The target is a bacterial GIY-YIG domain-containing protein.

Target sequence: MFYTYVLLCDNGAYYKGFTNNLERHYQQHLNGNGAKYTAKHKPIKITYYETFKTEQEAVAREKYFKSGAGREWLKTQIDLLPCLPSGRSDRTA

Starting binder: QPPIEEELRIRREDRDPNIIRARMYRRGDGFRLEAVLRDGREKGFFSDRLPEKREFEIFNVRFILLN

This is the structural model for those sequences.
Amino acid sequence: MFYTYVLLCDNGAYYKGFTNNLERHYQQHLNGNGAKYTAKHKPIKITYYETFKTEQEAVAREKYFKSGAGREWLKTQIDLLPCLPSGRSDRTA
Amino acid sequence: QPPIEEELRIRREDRDPNIIRARMYRRGDGFRLEAVLRDGREKGFFSDRLPEKREFEIFNVRFILLN
Repeated sequence: MFYTYVLLCDNGAYYKGFTNNLERHYQQHLNGNGAKYTAKHKPIKITYYETFKTEQEAVAREKYFKSGAGREWLKTQIDLLPCLPSGRSDRTA
Repeated sequence: QPPIEEELRIRREDRDPNIIRARMYRRGDGFRLEAVLRDGREKGFFSDRLPEKREFEIFNVRFILLN
């Protein structure tokens, strides 16, 4: 089981990644051991995830989320929550 | 271990043929919404706050939060 996930970081940016263990890897990000970006800009929460049976699928989905089209698609999923400011642009981590 | 999340009651206004089940769970002051797809995949959405309105849209599906 593989996950493609999106984190909200404390600078307002969205970090995209994949893993075979979402909870463990999120803890690594919180401890500053997950990625250079999230060591510098601490994650606040997981905002979104998808599951896949293969690593190749999860990696392909991560590439999509990091693309311009993928960022626009994620806006339709994330920006619908009432607590988010309107017009906030997504940033790739 | 993370605490057991309380399931919140929801109703779907729209039926996406690819989503066979959607469940919403309380998570602290917010929620997690989980969708199981027809092909067996899952996707999830997290918020640190409950929706401000009873009606809300996630995954391009309209939901109503029930009492």

Every structure and outcome here is computed, and none has been measured.

## Round 1: R41 and F46

The starting binder has no reliable placement on the target, so its contacts are unknown. What happens when R41A and F46L shrink side chains on its strand 4?

Prediction: The variant ranks about the same. It too lacks a reliable placement, and the starting design stays.

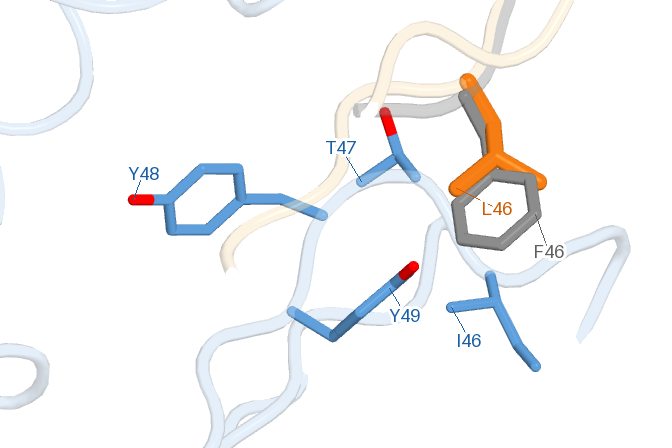
F46L near target I46, T47, Y48 and Y49, with the old side chain gray, the new orange and target residues blue. Dashes in these pictures mark polar contacts in a single prediction; some don't hold up in repeat predictions, and the text doesn't count them.

## Round 2: G44 and E52

Still without known contacts, how does the binder respond to G44Y on strand 4 and E52L in a loop?

Prediction: It ranks lower, so both mutations are dropped. No dependable complex emerges to explain why.

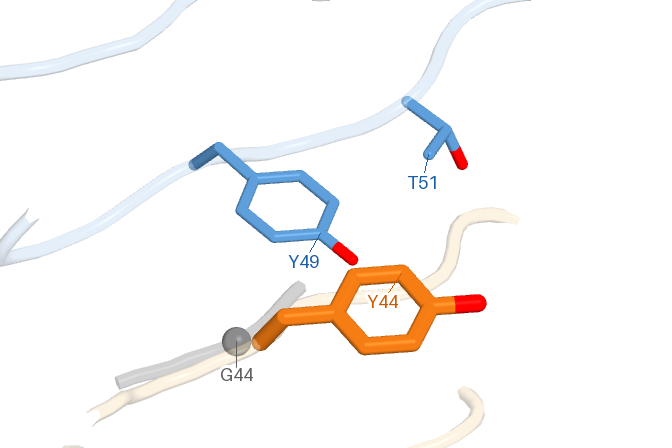
G44Y beside target Y49 and T51.

## Round 3: E57 and I58

Neither of these strand 5 residues has a known partner. What do E57V and I58V do?

Prediction: The pair ranks higher and is kept. The binder now has a defined placement, with V57 hydrogen-bonded backbone to backbone with target L81 and V58 grazing target L80. Valine favors strands, and removing a charge may suit these leucines, though neither mutation is tested alone.

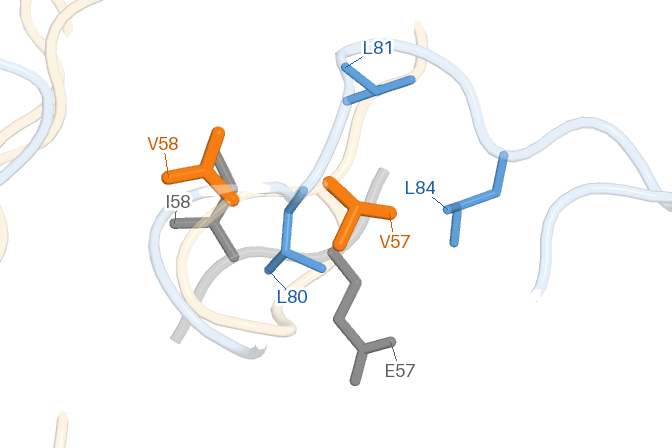
E57V and I58V with target L80, L81 and L84.

## Round 4: G44 and F45

Binder G44 pairs its backbone with target Y49, while F45 rests on target I78. How do G44I and F45Y compare with the best design so far?

Prediction: They are inferior by the score. I44 adds packing against target Y49, and Y45 a hydrogen bond to target I78's backbone. However, binder R27 loses its salt bridge to target E23, and V57 its bond to target L81, perhaps outweighing those gains.

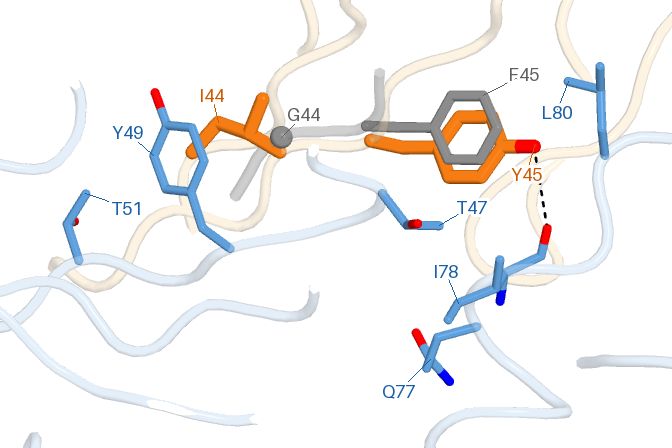
G44I and F45Y among target Y49, I78 and L80.

## Round 5: I10 and E42

Binder I10, on strand 1, has no lasting target contact, while E42, on strand 4, packs against target T51 and bonds to it through the backbone. What follows from I10V and E42N?

Prediction: The design ranks higher, and both carry forward. N42 keeps the bonds without the packing. Binder R32 and E34 gain hydrogen bonds to target Y49, which may more than repay the one K43 loses to target Q77.

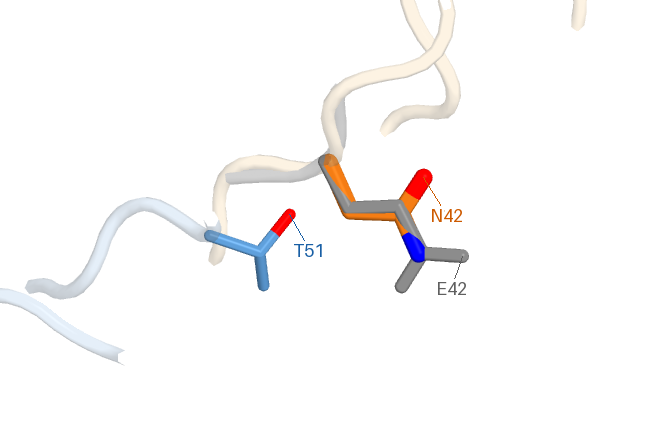
E42N beside target T51.

## Round 6: E34 and F46

On binder strand 3, E34 bonds to and lies against target Y49. Binder F46 covers target I46, T47 and Y49. Where do E34V and F46H leave the design?

Prediction: It ranks lower. H46 bonds to target I46's backbone, and binder F59 and N60 gain backbone bonds. Yet target Y49 loses packing and its hydrogen bonds to binder positions 32 and 34, a plausible cause.

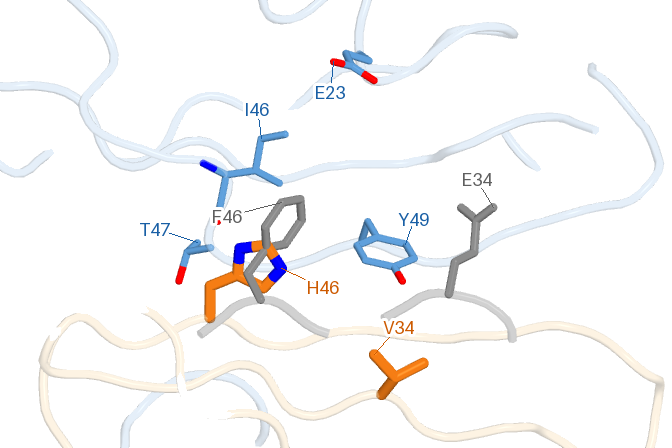
F46H and E34V with target I46, T47 and Y49.

## Round 7: Loops and strands

Binder P3 brushes target E23, E34 bonds to target Y49, N42 to target T51, and F59 leans on target Y48. What comes of combining P3K, E34V, N42A and F59L?

Prediction: This combination is inferior by the score. A42 and L59 preserve their contacts, but K3 has no steady partner and V34 only skims target Y49. Losing the Y49 hydrogen bonds again, along with binder R27's salt bridge, may be responsible.

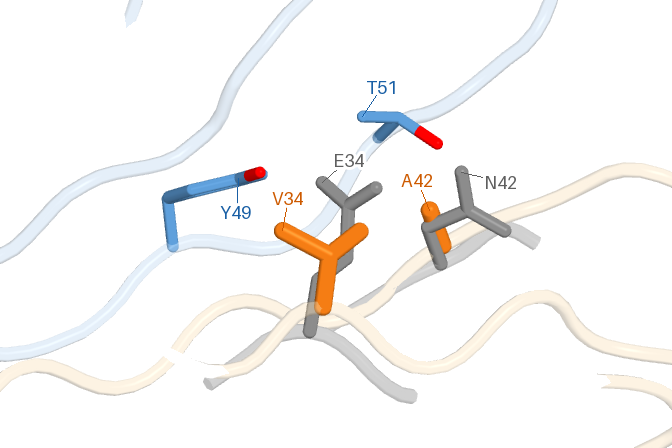
N42A and E34V near target Y49 and T51.

## Round 8: E34 and F59

E34D shortens the acid lying against target Y49, and F59Y adds a hydroxyl to the ring on target Y48. How much does that matter?

Prediction: The variant ranks far lower. D34 keeps its hydrogen bond but loses packing, Y59 still meets target Y48, and the binder shifts position. Shorter reach at 34 could contribute.

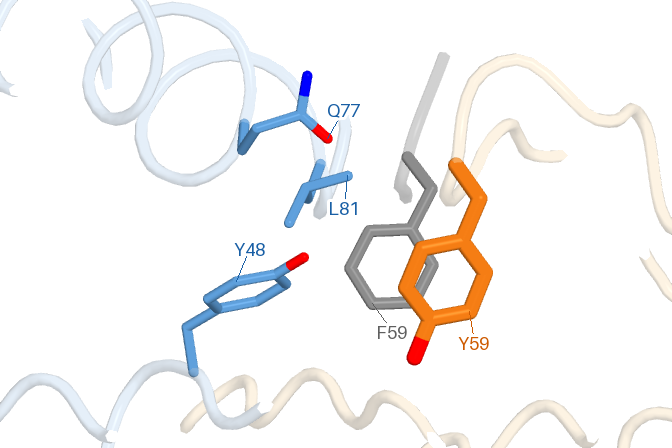
F59Y with target Y48, Q77 and L81.

## Round 9: G44 and F45 again

Binder G44 still pairs with target Y49, and F45 now touches target I78 and L80. What about G44L with F45Y?

Prediction: By the score, this is far inferior, and the binder's placement becomes uncertain. Crowding at 44 or a hydroxyl among nonpolar neighbors at 45 could explain both this and round 4.

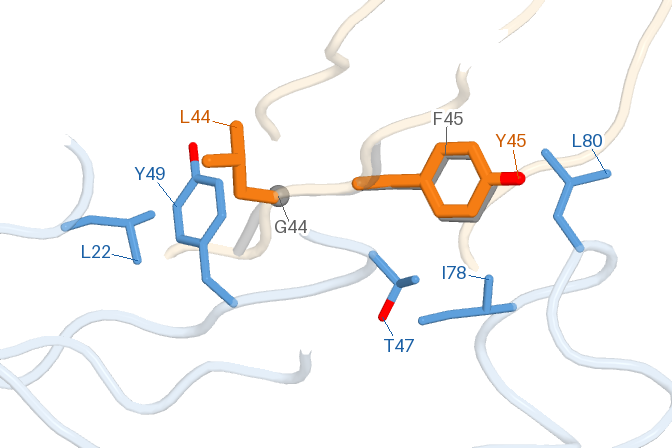
G44L and F45Y overlaid on the earlier design's pose, near target Y49, I78 and L80.

## Round 10: F46 and N60

Binder F46 contacts target I46, T47 and Y49, while loop residue N60 bonds to target T76's backbone. How do F46L and N60G fare?

Prediction: They are superior by the score and are retained. L46 preserves the packing and the backbone bond to target T47, G60 has no steady contact, and binder R32 gains packing on target Y49. Leucine seems sufficient here, and glycine may relax the loop.

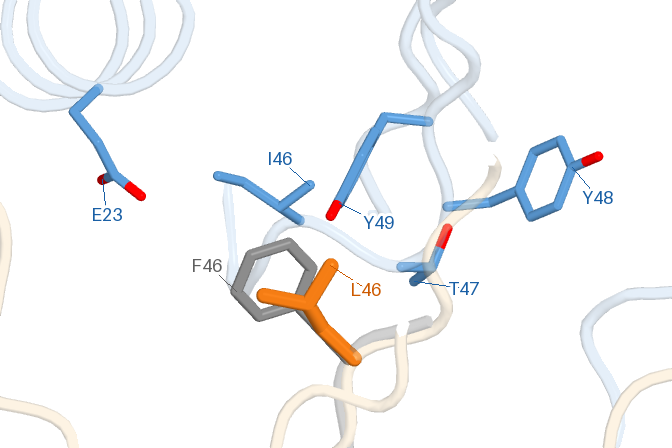
F46L among target I46, T47, Y48 and Y49.

## Round 11: K43 and F56

Binder K43 lies against target Y48 and E50, and F56 against target L80. What is the effect of K43E and F56M?

Prediction: The design ranks far lower, with no trustworthy placement. Target E50 may repel the new glutamate, though losing the ring at 56 could also matter.

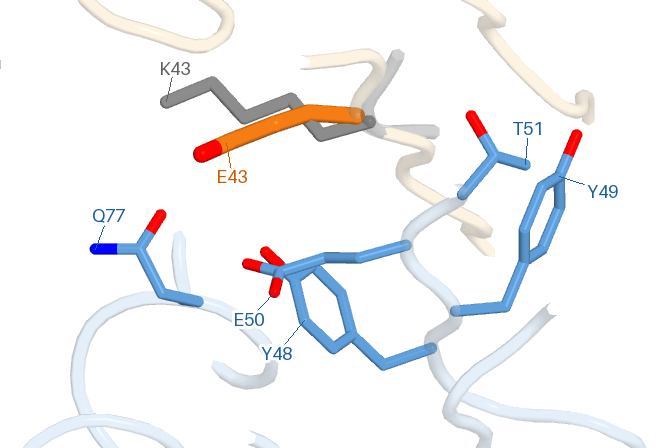
K43E near target Y48, E50 and Q77.

## Round 12: F31 and D48

F31 on binder strand 3 touches target L80, and loop residue D48 forms a salt bridge with target K45. Which way do F31W and D48Y move the ranking?

Prediction: The result is far inferior by the score and cannot be placed reliably. Tyrosine cannot replace the charge pairing, and tryptophan may fit poorly against L80.

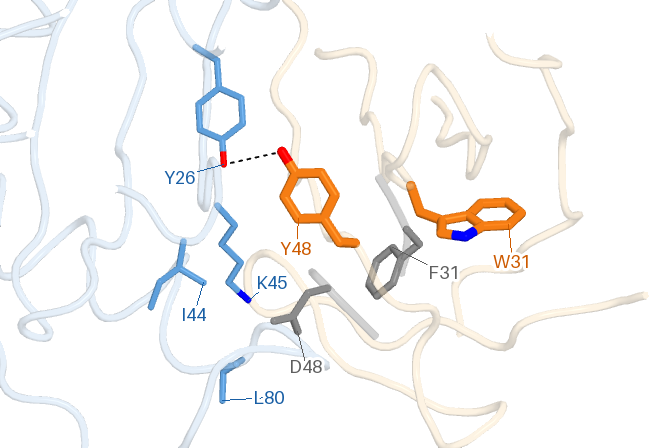
D48Y and F31W with target K45 and L80.

## Round 13: Charged residues

Binder loop residues D14, R15 and K53, and E55 on strand 5, make no persistent target contact. What do D14S, R15P, K53S and E55R bring?

Prediction: Together they rank higher and join the best design so far. R55 now rests on target C83, and binder F59 reaches target Q77. That packing may help, as may the altered loops.

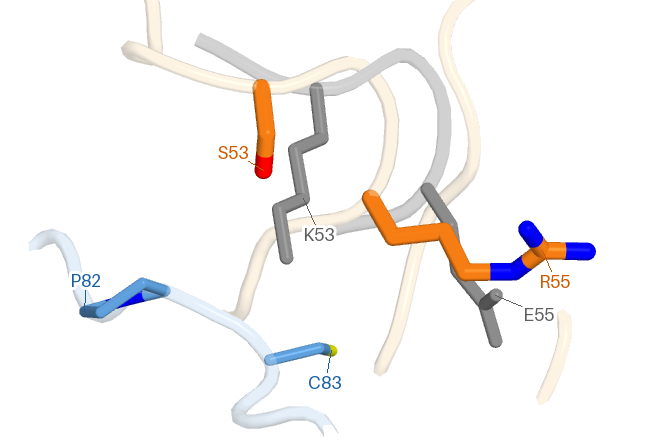
E55R and K53S near target P82 and C83.

## Round 14: R32 and R62

Binder R32 hydrogen-bonds to target Y49, and R62, on strand 6, touches target C83. R32K and R62K preserve charge, so what happens?

Prediction: The variant ranks lower. K62 still touches C83, but K32 hardly reaches Y49, suggesting that arginine's length and hydrogen-bonding group matter at 32.

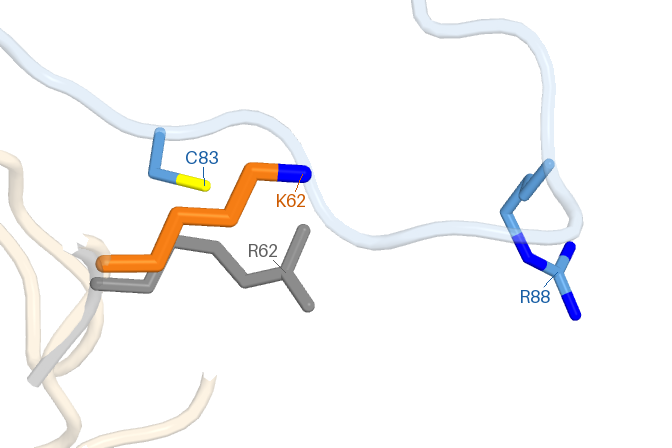
R62K beside target C83 and R88.

## Round 15: F31 and K43

Binder F31 meets target L80, while K43 contacts target Y48 and E50 and again bonds to target Q77. How do F31L and K43L perform?

Prediction: They rank far lower, leaving the complex ill-defined. Leucine may cover L80 less well than a ring, or suit the acidic E50 less well than lysine.

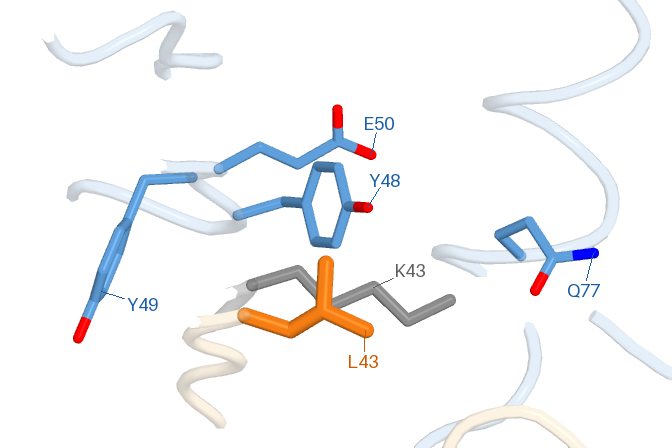
K43L with target Y48, E50 and Q77.

## Round 16: R49 and F59

In the binder's loops, R49 grazes target L80, and F59 sits against target Y48 and Q77. What results from R49H and F59W?

Prediction: The pair is superior by the score and is kept. H49 still grazes L80, W59 packs only against Q77, and binder K43 loses its contacts with target E50 and Q77. These changes do not explain the gain.

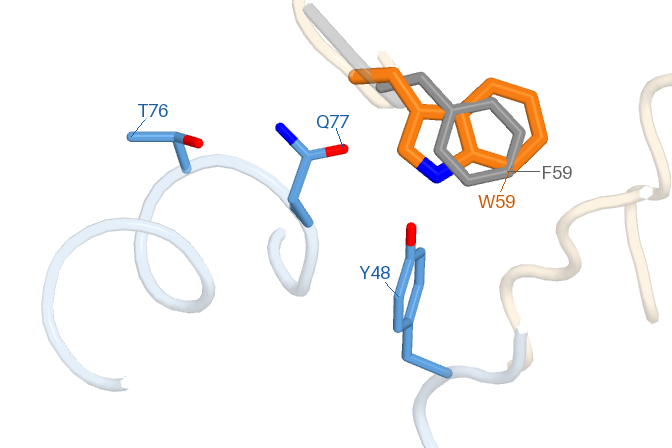
F59W near target Y48, T76 and Q77.

## Round 17: Strands 3 to 5

Binder F31, K43 and R55 touch target L80, Y48 and C83, respectively. Binder R41 forms a salt bridge with target E50 and meets target F52, close to the target's like-charged R61. What do F31W, R41K, K43E and R55A do?

Prediction: The variant ranks far lower and has no dependable placement. F31W and K43E each accompanied an earlier large drop, making them suspects, but neither is isolated.

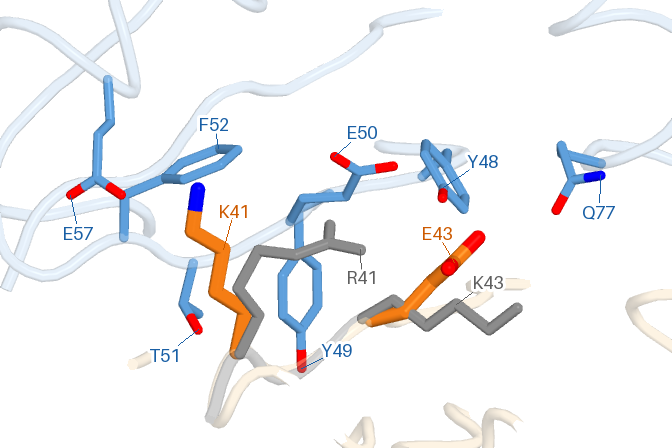
K43E and R41K overlaid on the earlier design's pose, near target Y48, E50 and F52.

## What the predictions favor

The best design overall comes from round 16 and ranks far higher than the start: QPPIEEELRVRRESPDPNIIRARMYRRGDGFRLEAVLRDGRNKGFLSDHLPESRRFVVWGVRFILLN

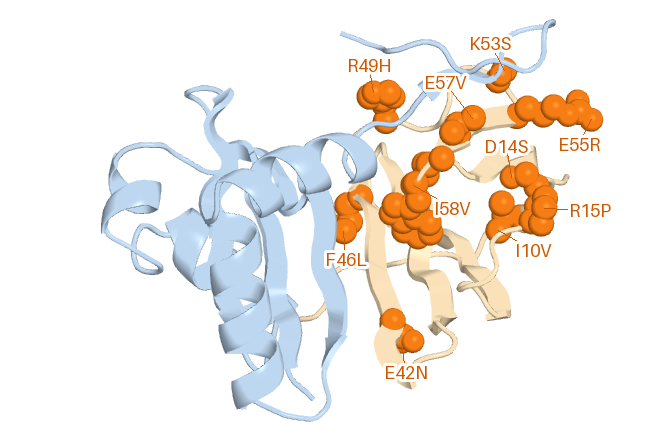
The final complex, with the target pale blue, the binder pale orange and side chains changed from the start as orange spheres.

The predictions favor backbone pairing, with binder positions 42, 44 and 46 bonded to target T51, Y49 and T47, and binder V57 to target L81. Nonpolar side chains support this: binder F31, F45 and F56 gather around target L80, L46 covers target I46, T47 and Y49, and W59 rests on target Q77.

Long polar side chains are preferred at binder R32 and E34, which both hydrogen-bond to and pack against target Y49. Binder R27, R41 and D48 complement the charges of target E23, E50 and K45, while binder R55 and R62 meet target C83.

The predictions disfavor bulk at binder position 44, tyrosine at 45, shorter side chains at 32 or 34, and replacing F31, K43 or D48. Because mutations always come in groups here, each preference remains an inference.